The target was the conjugal transfer protein TraF from Aliivibrio.

Target sequence: PEGPQGPEGPQGPEGPSGPDESAILDDMNDSLNDMASEISQGGLTPSEIDDMQAELDDMQTELDALPDSPEKAGVQEDIDELNNFLEDLES

Starting antibody Fv, numbered sequentially along each chain (H: heavy, L: light; target residues carry no prefix): VH: EVQLVQSGAEVKKPGESLKISCKGSGYTLKYDISGWVRQMPGKGLEWMGDIGSLLGRITYSEKFKVQVTISADKSISTAYLQWSSLKASDTAMYYCARSTLDEEIYSYNYYDYWGQGTLVTVSS VL: DIVMTQTPLSLSVTPGQPASISCRSSQSVLNSKGINFLHWYLQKPGQSPQLLIYKASNRFSGVPDRFSGSGSGTDFTLKISRVEAEDVGVYYCSQNVQGTTTFGQGTKVEIK

Backbone model:
Amino acid sequence: PEGPQGPEGPQGPEGPSGPDESAILDDMNDSLNDMASEISQGGLTPSEIDDMQAELDDMQTELDALPDSPEKAGVQEDIDELNNFLEDLES
Amino acid sequence: EVQLVQSGAEVKKPGESLKISCKGSGYTLKYDISGWVRQMPGKGLEWMGDIGSLLGRITYSEKFKVQVTISADKSISTAYLQWSSLKASDTAMYYCARSTLDEEIYSYNYYDYWGQGTLVTVSS
Amino acid sequence: DIVMTQTPLSLSVTPGQPASISCRSSQSVLNSKGINFLHWYLQKPGQSPQLLIYKASNRFSGVPDRFSGSGSGTDFTLKISRVEAEDVGVYYCSQNVQGTTTFGQGTKVEIK
């Protein structure tokens, strides 16, 4: 990994993502947007909700391995928002 | 009950900017989709685009994607339609519409609520 | 873009008689789950559009049962079993099967 990002610090400012991390984060953004599009069309089955939650869990694991960046923080917000939505549907 | 209230009528000159709004009220609009529809005088409905409150995803009609900007402020349940430089051909009625989630069947009732419209007149 | 074509573009109906409006799409609006993303709206004179039928055949809340929708894929029909004076206006079909929306040209319904 070539990114200039160090280990995540609790308070410091974050630099931009490196090229490899940016590509991974772009792929995650594409997946999140696809999921939001599927949700917007409706007709979700319980099985599809479970699949989406599993996909978000996998994405969370991959995201946690990336250095801190503004792009990572944005993906984290989107994952959290989709998880909250899917949990609301199961209530 | 869900209500959509749009900002008031506008009289503008070519080249001026404009941002019109559509505020939702009633009960929680947590997962709505807000769309904009143009109706030129005497003409039919033209979809311009929409924005989903979930992830703020914006989808534009190809015809309008370089002409307008769609945005929203989820904290006040308000969607916006914006021009940087109006043309006389932008004279039209502009409707906002919302698609809300029917949580009993996990399905959206596409554009189940509509605002009252905002008349935009652009003339020299 | 999926082009939505309505016929007729204008319809003059005697009160109490049925009316039928056709909507044809240039591509299927049926998604992989078997849902038709085809909707019908009415715009009464001087008013905003209002939803009548969603997903081909489901009446929206408060819509009288004299309105019904049918069809699948590319051919859809809105029927009004007994036209009343309050039904006048312009009827539009629309689709959003792939996330972008297009409207038909509209069908103006008048009482004669």

Nothing was measured in the laboratory; all structures and effects on binding were computed predictions.

## Step 1: H:S53R/H:L54R

With H:S53R/H:L54R applied, binding was predicted to weaken sharply relative to the starting design, the first incumbent. In CDR-H2, H:Ser53 had grazed Glu81, while H:Leu54 had rested against Ile39, Glu81, Leu82 and Phe85. The variant could not be placed reliably, but that largely nonpolar patch probably made a poor home for a charge.

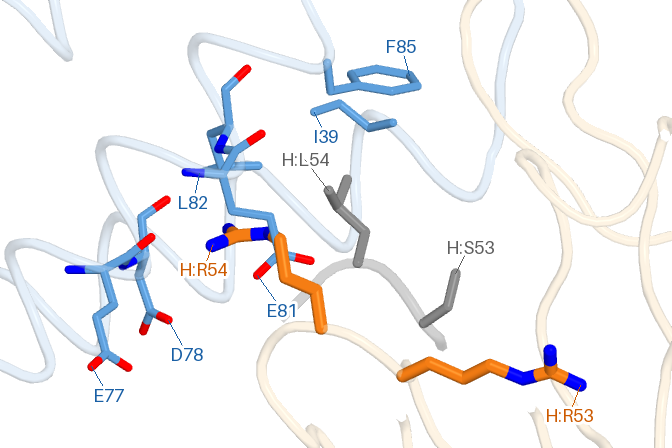
H:S53R/H:L54R overlaid on the incumbent's pose near Ile39, Glu81 and Phe85, with old side chains gray, new ones orange and target residues blue. The close-ups each come from a single predicted structure, whose polar contacts are dashed; the discussion ignores those that don't recur across predictions.

## Step 2: H:L101W/H:Y106V

Placed in the incumbent, H:L101W/H:Y106V left predicted binding about where it was and was not kept. In CDR-H3, H:Trp101 lay against Leu89 instead of Phe85. Valine gave up H:Tyr106's packing with Leu44 and Leu89 and its backbone hydrogen bond to Gly43, losses perhaps offset by the tryptophan and a new H:Arg57 bond to Asn33.

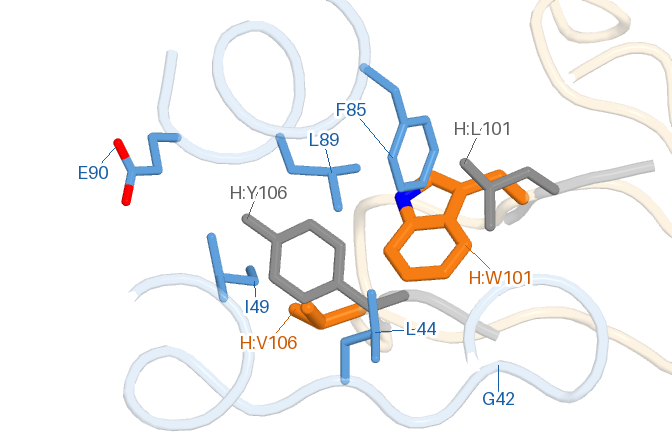
H:L101W/H:Y106V beside Leu44, Phe85 and Leu89.

## Step 3: H:L55F/H:Y108L

With H:L55F/H:Y108L in place, modelled engagement was worse than the incumbent's. H:Leu55 had fitted among Leu32, Asp78, Glu81 and Leu82, and H:Tyr108 had covered Ser40. No dependable pose emerged, so the contacts could not explain the decline.

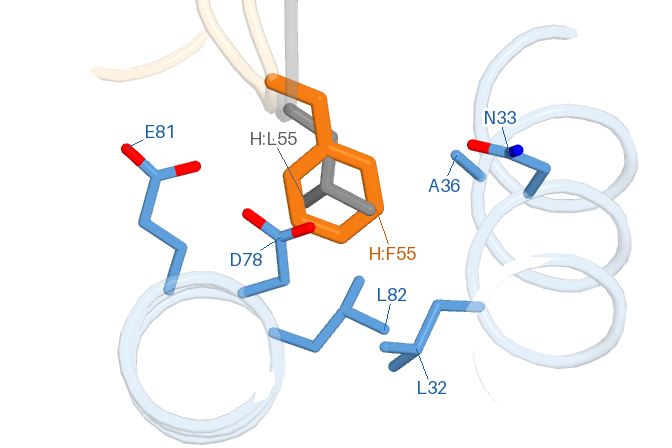
H:L55F among Leu32, Asp78, Glu81 and Leu82.

## Step 4: L:F37N/L:G99D

L:F37N/L:G99D was expected to improve binding, and the variant became the incumbent. Asparagine surrendered most of L:Phe37's contact with Gln41. In CDR-L3, however, L:Asp99 formed a hydrogen bond to Ser37, where glycine had only brushed Gln41. A carboxylate pairs well with a serine hydroxyl, making this a plausible source of the gain, though it was not tested alone.

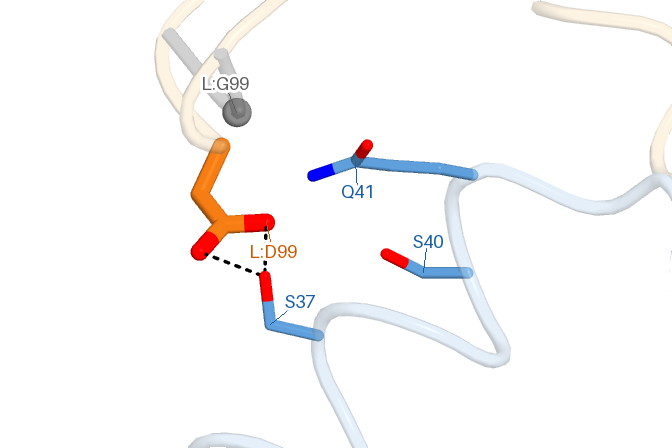
L:G99D beside Ser37, Ser40 and Gln41.

## Step 5: H:S107G/L:D99G

For H:S107G/L:D99G, computed affinity fell. The reversion removed the bond to Ser37, consistent with a useful role for L:Asp99. H:Ser107 had made little contact, but CDR-H3 also rearranged: H:Tyr106 lost its hydrogen bonds to Gly43 and Leu89, while H:Ile105 paired with the backbone of Gly43 and Leu44. Either change could have contributed.

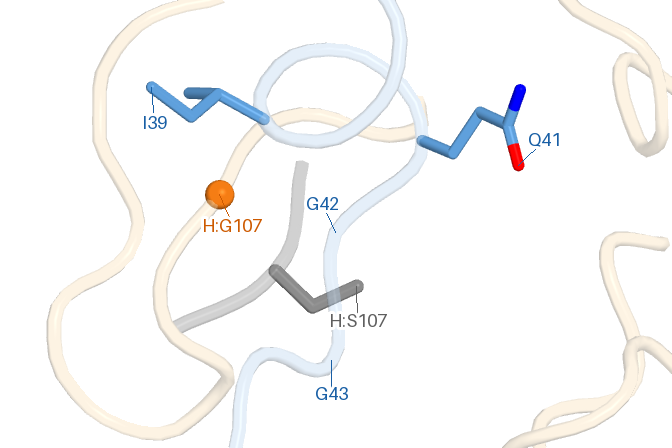
H:S107G near Ile39, Gly42 and Gly43.

## Step 6: H:Y31F/H:L54P

When H:Y31F/H:L54P was applied, binding was predicted to weaken. In CDR-H1, H:Phe31 stayed against Phe85 and Asp88 and reached Leu89, but lacked the tyrosine's hydrogen bond to Asp88. H:Pro54 traded Glu81 for Ala36. Further away, H:Leu101 left Phe85 and H:Tyr108 left Ile39 and Ser40, so the cost may have been spread across several loops.

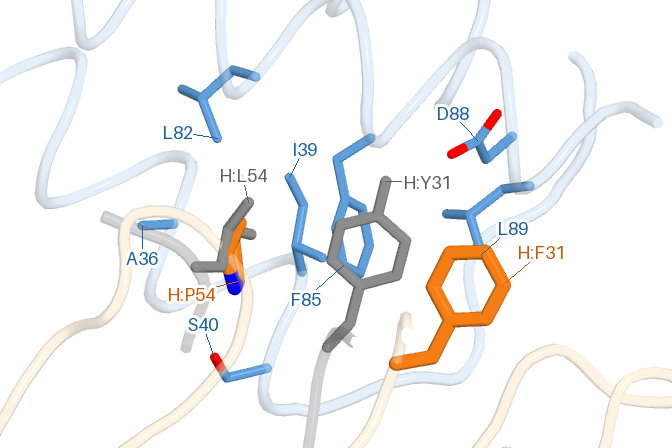
H:Y31F/H:L54P with Ala36, Ile39, Phe85 and Asp88.

## Step 7: H:Y106F/L:K33Y

Introduced into the incumbent, H:Y106F/L:K33Y left modelled binding essentially unchanged and was set aside. H:Phe106 retained only the packing against Leu89. In CDR-L1, L:Lys33's salt bridges to Glu38 and Glu48 gave way to a tyrosine that hydrogen-bonded to Glu38 and lay against Gly43 and Glu48, apparently a fair exchange.

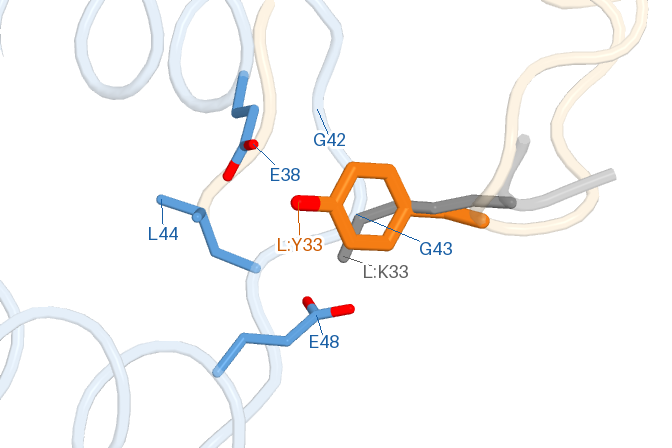
L:K33Y near Glu38, Gly43 and Glu48.

## Step 8: H:S53M/H:L101N

With H:S53M/H:L101N in place, the target was predicted to be held less well. Neither new side chain found a lasting partner, and H:Leu101's contact with Phe85 disappeared, as might be expected when a polar amide replaces a hydrocarbon. CDR-H2 loosened too, with H:Leu54 leaving Ile39 and H:Leu55 losing its backbone bond to Glu81.

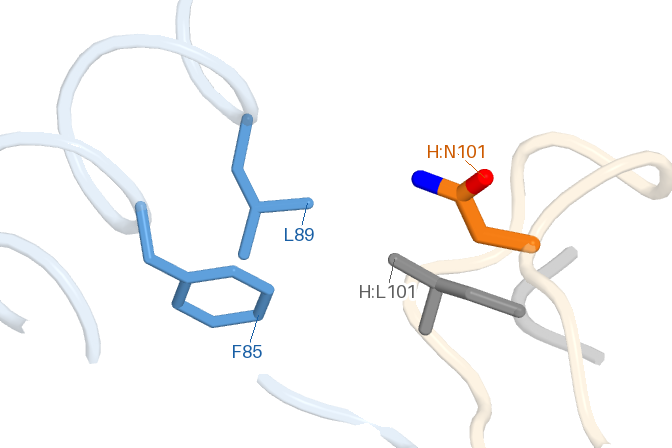
H:L101N beside Phe85 and Leu89.

## Step 9: L:N37Y

L:N37Y was expected to leave binding much as it was, and the incumbent stayed. Where asparagine had skimmed Gln41, tyrosine leaned on it and hydrogen-bonded to its backbone, while H:Tyr108 lost contact with Ile39. Restoring a ring thus brought no net benefit, suggesting a tolerant position.

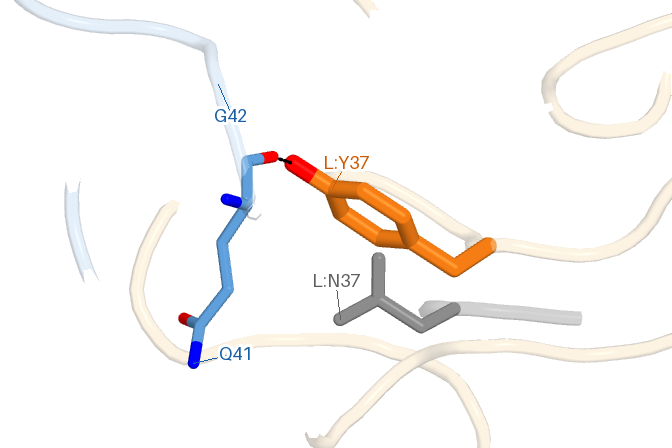
L:N37Y beside Gln41 and Gly42.

## Step 10: H:K30Y/H:L55G

Computed affinity dropped steeply for H:K30Y/H:L55G. Tyrosine forfeited H:Lys30's salt bridge to Asp88, and neighbouring H:Tyr31 lost hold of the same aspartate. H:Gly55 made a backbone hydrogen bond to Asp78 but had no side chain to replace leucine against Asp78, Glu81 and Leu82. Two anchors seemed to have been damaged at once.

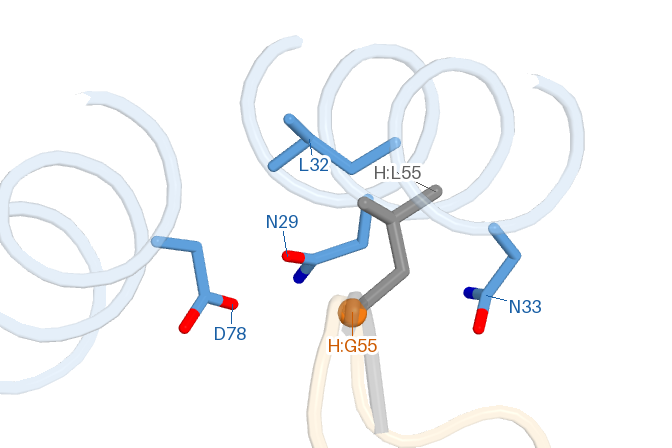
H:L55G near Leu32 and Asp78, with the old binder overlaid on the new pose.

## Step 11: H:Y106K

When H:Y106K was applied, binding was predicted to strengthen, and the mutation was carried forward. Lysine preserved the tyrosine's packing with Ile49 and Leu89 and its hydrogen bond to the Leu89 backbone, while its own backbone switched partners from Gly43 to Leu44. H:Ser107 and L:Asn31 gained bonds to the backbones of Gly43 and Gln41, respectively. The flexible chain may have let the loop settle, and its charge probably suited the acidic target.

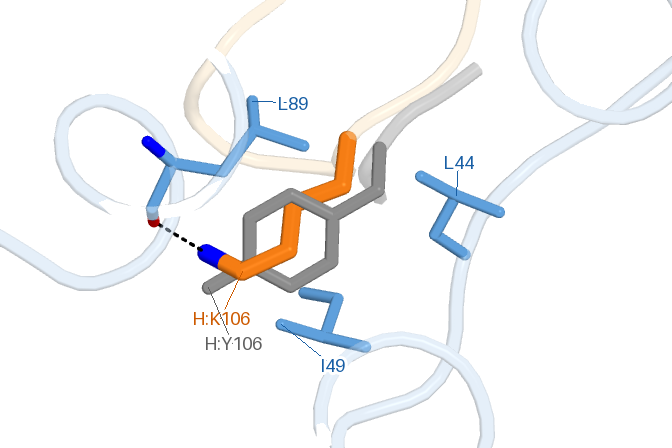
H:Y106K among Leu44, Ile49 and Leu89.

## Step 12: H:L55N/H:S107I

Placed in the new incumbent, H:L55N/H:S107I shifted predicted binding strongly for the worse. H:Leu55 had touched Leu32, Asp78, Glu81 and Leu82, and H:Ser107 had bonded to Gly43. The variant's pose was uncertain, but each mutation reversed the polarity that its site appeared to use.

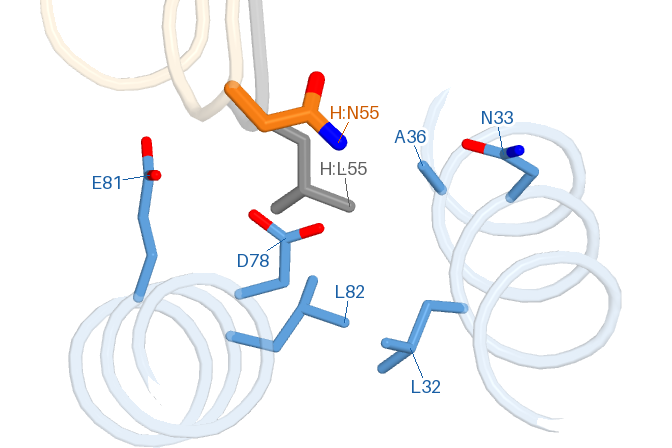
H:L55N overlaid on the incumbent's pose near Leu32, Asp78 and Leu82.

## Step 13: H:G52F/H:L54W

With H:G52F/H:L54W in place, modelled engagement surpassed the incumbent's, and both mutations were kept. H:Phe52 reached Ala36 and Ser40, small helical residues that leave room for a ring, where glycine had made no stable contact. H:Trp54 held Glu81, Leu82 and Phe85 but released Ile39. H:Leu55 withdrew from Leu32 and Glu81, while H:Arg57 took up Leu32 and hydrogen-bonded to Asn29. Added aromatic surface probably helped, though neither mutation could be credited separately.

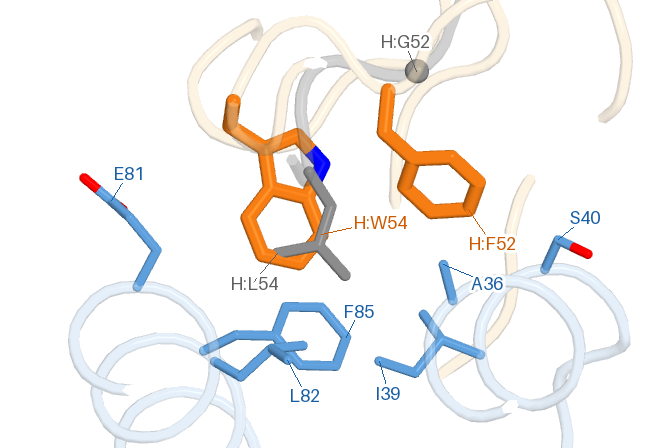
H:G52F/H:L54W with Ala36, Ser40, Leu82 and Phe85.

## Step 14: H:Y31F/L:V97L

H:Y31F/L:V97L was expected to weaken binding greatly. Without the hydroxyl, H:Phe31 kept Phe85 but lost Asp88, and L:Leu97 no longer made valine's backbone bond to Gln41. H:Leu55 also parted from Leu82 and H:Arg57 from Leu32, suggesting that two conservative changes had unsettled the wider interface.

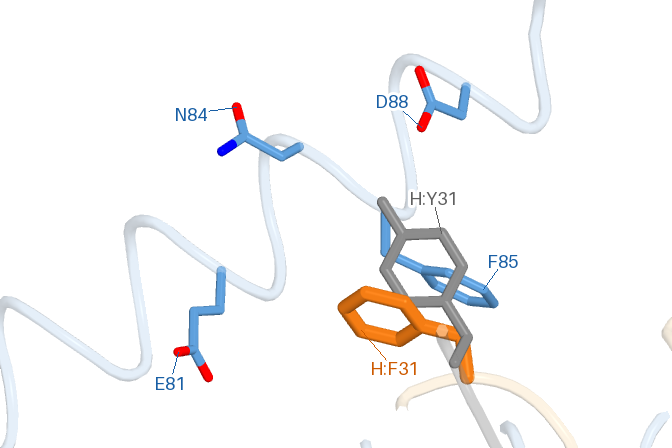
H:Y31F beside Phe85 and Asp88.

## Step 15: H:Y31G/L:V97A

For H:Y31G/L:V97A, computed affinity was far lower. L:Ala97 preserved the backbone bond to Gln41, whereas H:Gly31 scarcely reached Phe85 and lost Asp88 altogether. The missing tyrosine was therefore the likelier cause.

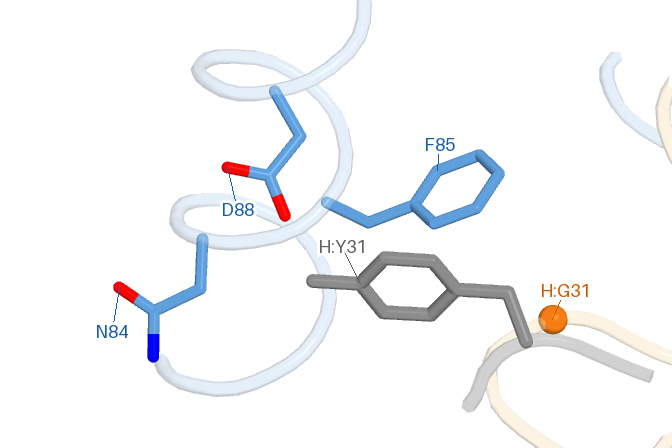
H:Y31G near Asn84, Phe85 and Asp88.

## Step 16: H:K30H/H:L55R

When H:K30H/H:L55R was applied, binding was predicted to weaken severely. H:Lys30 had paired with Asp88, and H:Leu55 had lain against Asp78 and Leu82. No trustworthy pose was found, but mostly neutral histidine would be a poor salt-bridge partner, and arginine may have fitted the leucine's site badly despite the nearby acids.

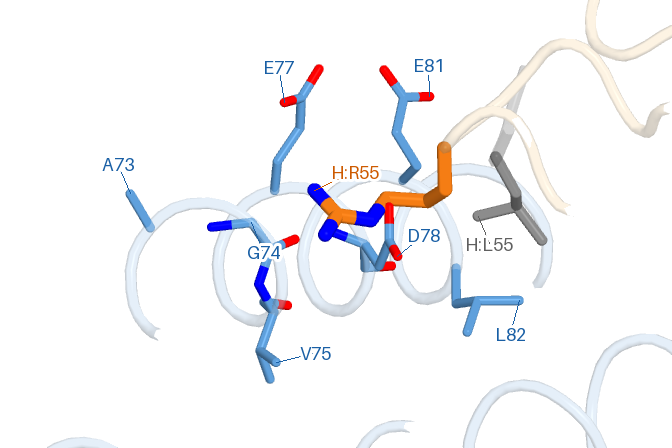
H:L55R overlaid on the incumbent's pose near Glu77, Asp78, Glu81 and Leu82.

## Step 17: H:W54Y/H:K106D

Introduced into the incumbent, H:W54Y/H:K106D caused a large unfavorable shift in predicted binding. H:Trp54 had covered Glu81, Leu82 and Phe85, and H:Lys106 had held Leu89. The new arrangement remained unresolved, although aspartate could have been repelled by the acidic target, and tyrosine offered less nonpolar surface.

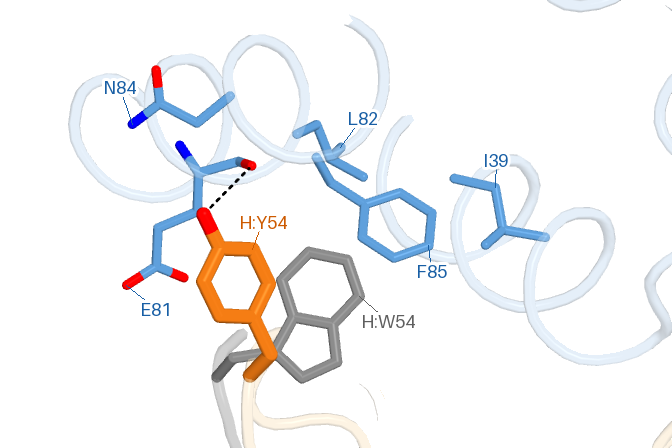
H:W54Y beside Glu81, Leu82 and Phe85.

## What the predictions favored

The best design came from step 13 and combined H:G52F/H:L54W/H:Y106K with L:F37N/L:G99D. It was predicted to bind far better than the starting design, with moderate confidence in the modelled interface.

Final sequence: VH: EVQLVQSGAEVKKPGESLKISCKGSGYTLKYDISGWVRQMPGKGLEWMGDIFSWLGRITYSEKFKVQVTISADKSISTAYLQWSSLKASDTAMYYCARSTLDEEIKSYNYYDYWGQGTLVTVSS VL: DIVMTQTPLSLSVTPGQPASISCRSSQSVLNSKGINNLHWYLQKPGQSPQLLIYKASNRFSGVPDRFSGSGSGTDFTLKISRVEAEDVGVYYCSQNVQDTTTFGQGTKVEIK

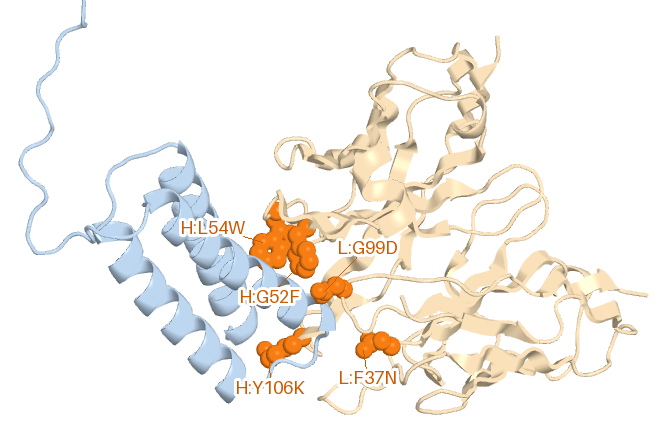
The final complex, with the target pale blue, the binder pale orange and side chains that differ from the start as orange spheres.

The predictions favored nonpolar side chains against the target's helices: aromatics at H:52 and H:54 over Ala36, Ser40, Leu82 and Phe85, flanked by leucines at H:55 and H:101. Tyrosine suited H:31, apparently by offering a ring to Phe85 and a hydroxyl to Asp88. Around this core, they favored lysine at H:30 for Asp88, lysine at H:106 for Leu89 and its backbone, and aspartate at L:99 for Ser37. Only the H:Lys106 gain was isolated, so the other preferences remained inferences from paired mutations.

The predictions argued against replacing H:Leu55, H:Tyr31 or H:Lys30, since every variant that did so fared worse. They also disfavored variants with asparagine at H:101, aspartate at H:106 or arginine at H:54. Even on so acidic a target, positive charge appeared to belong around the nonpolar core rather than within it.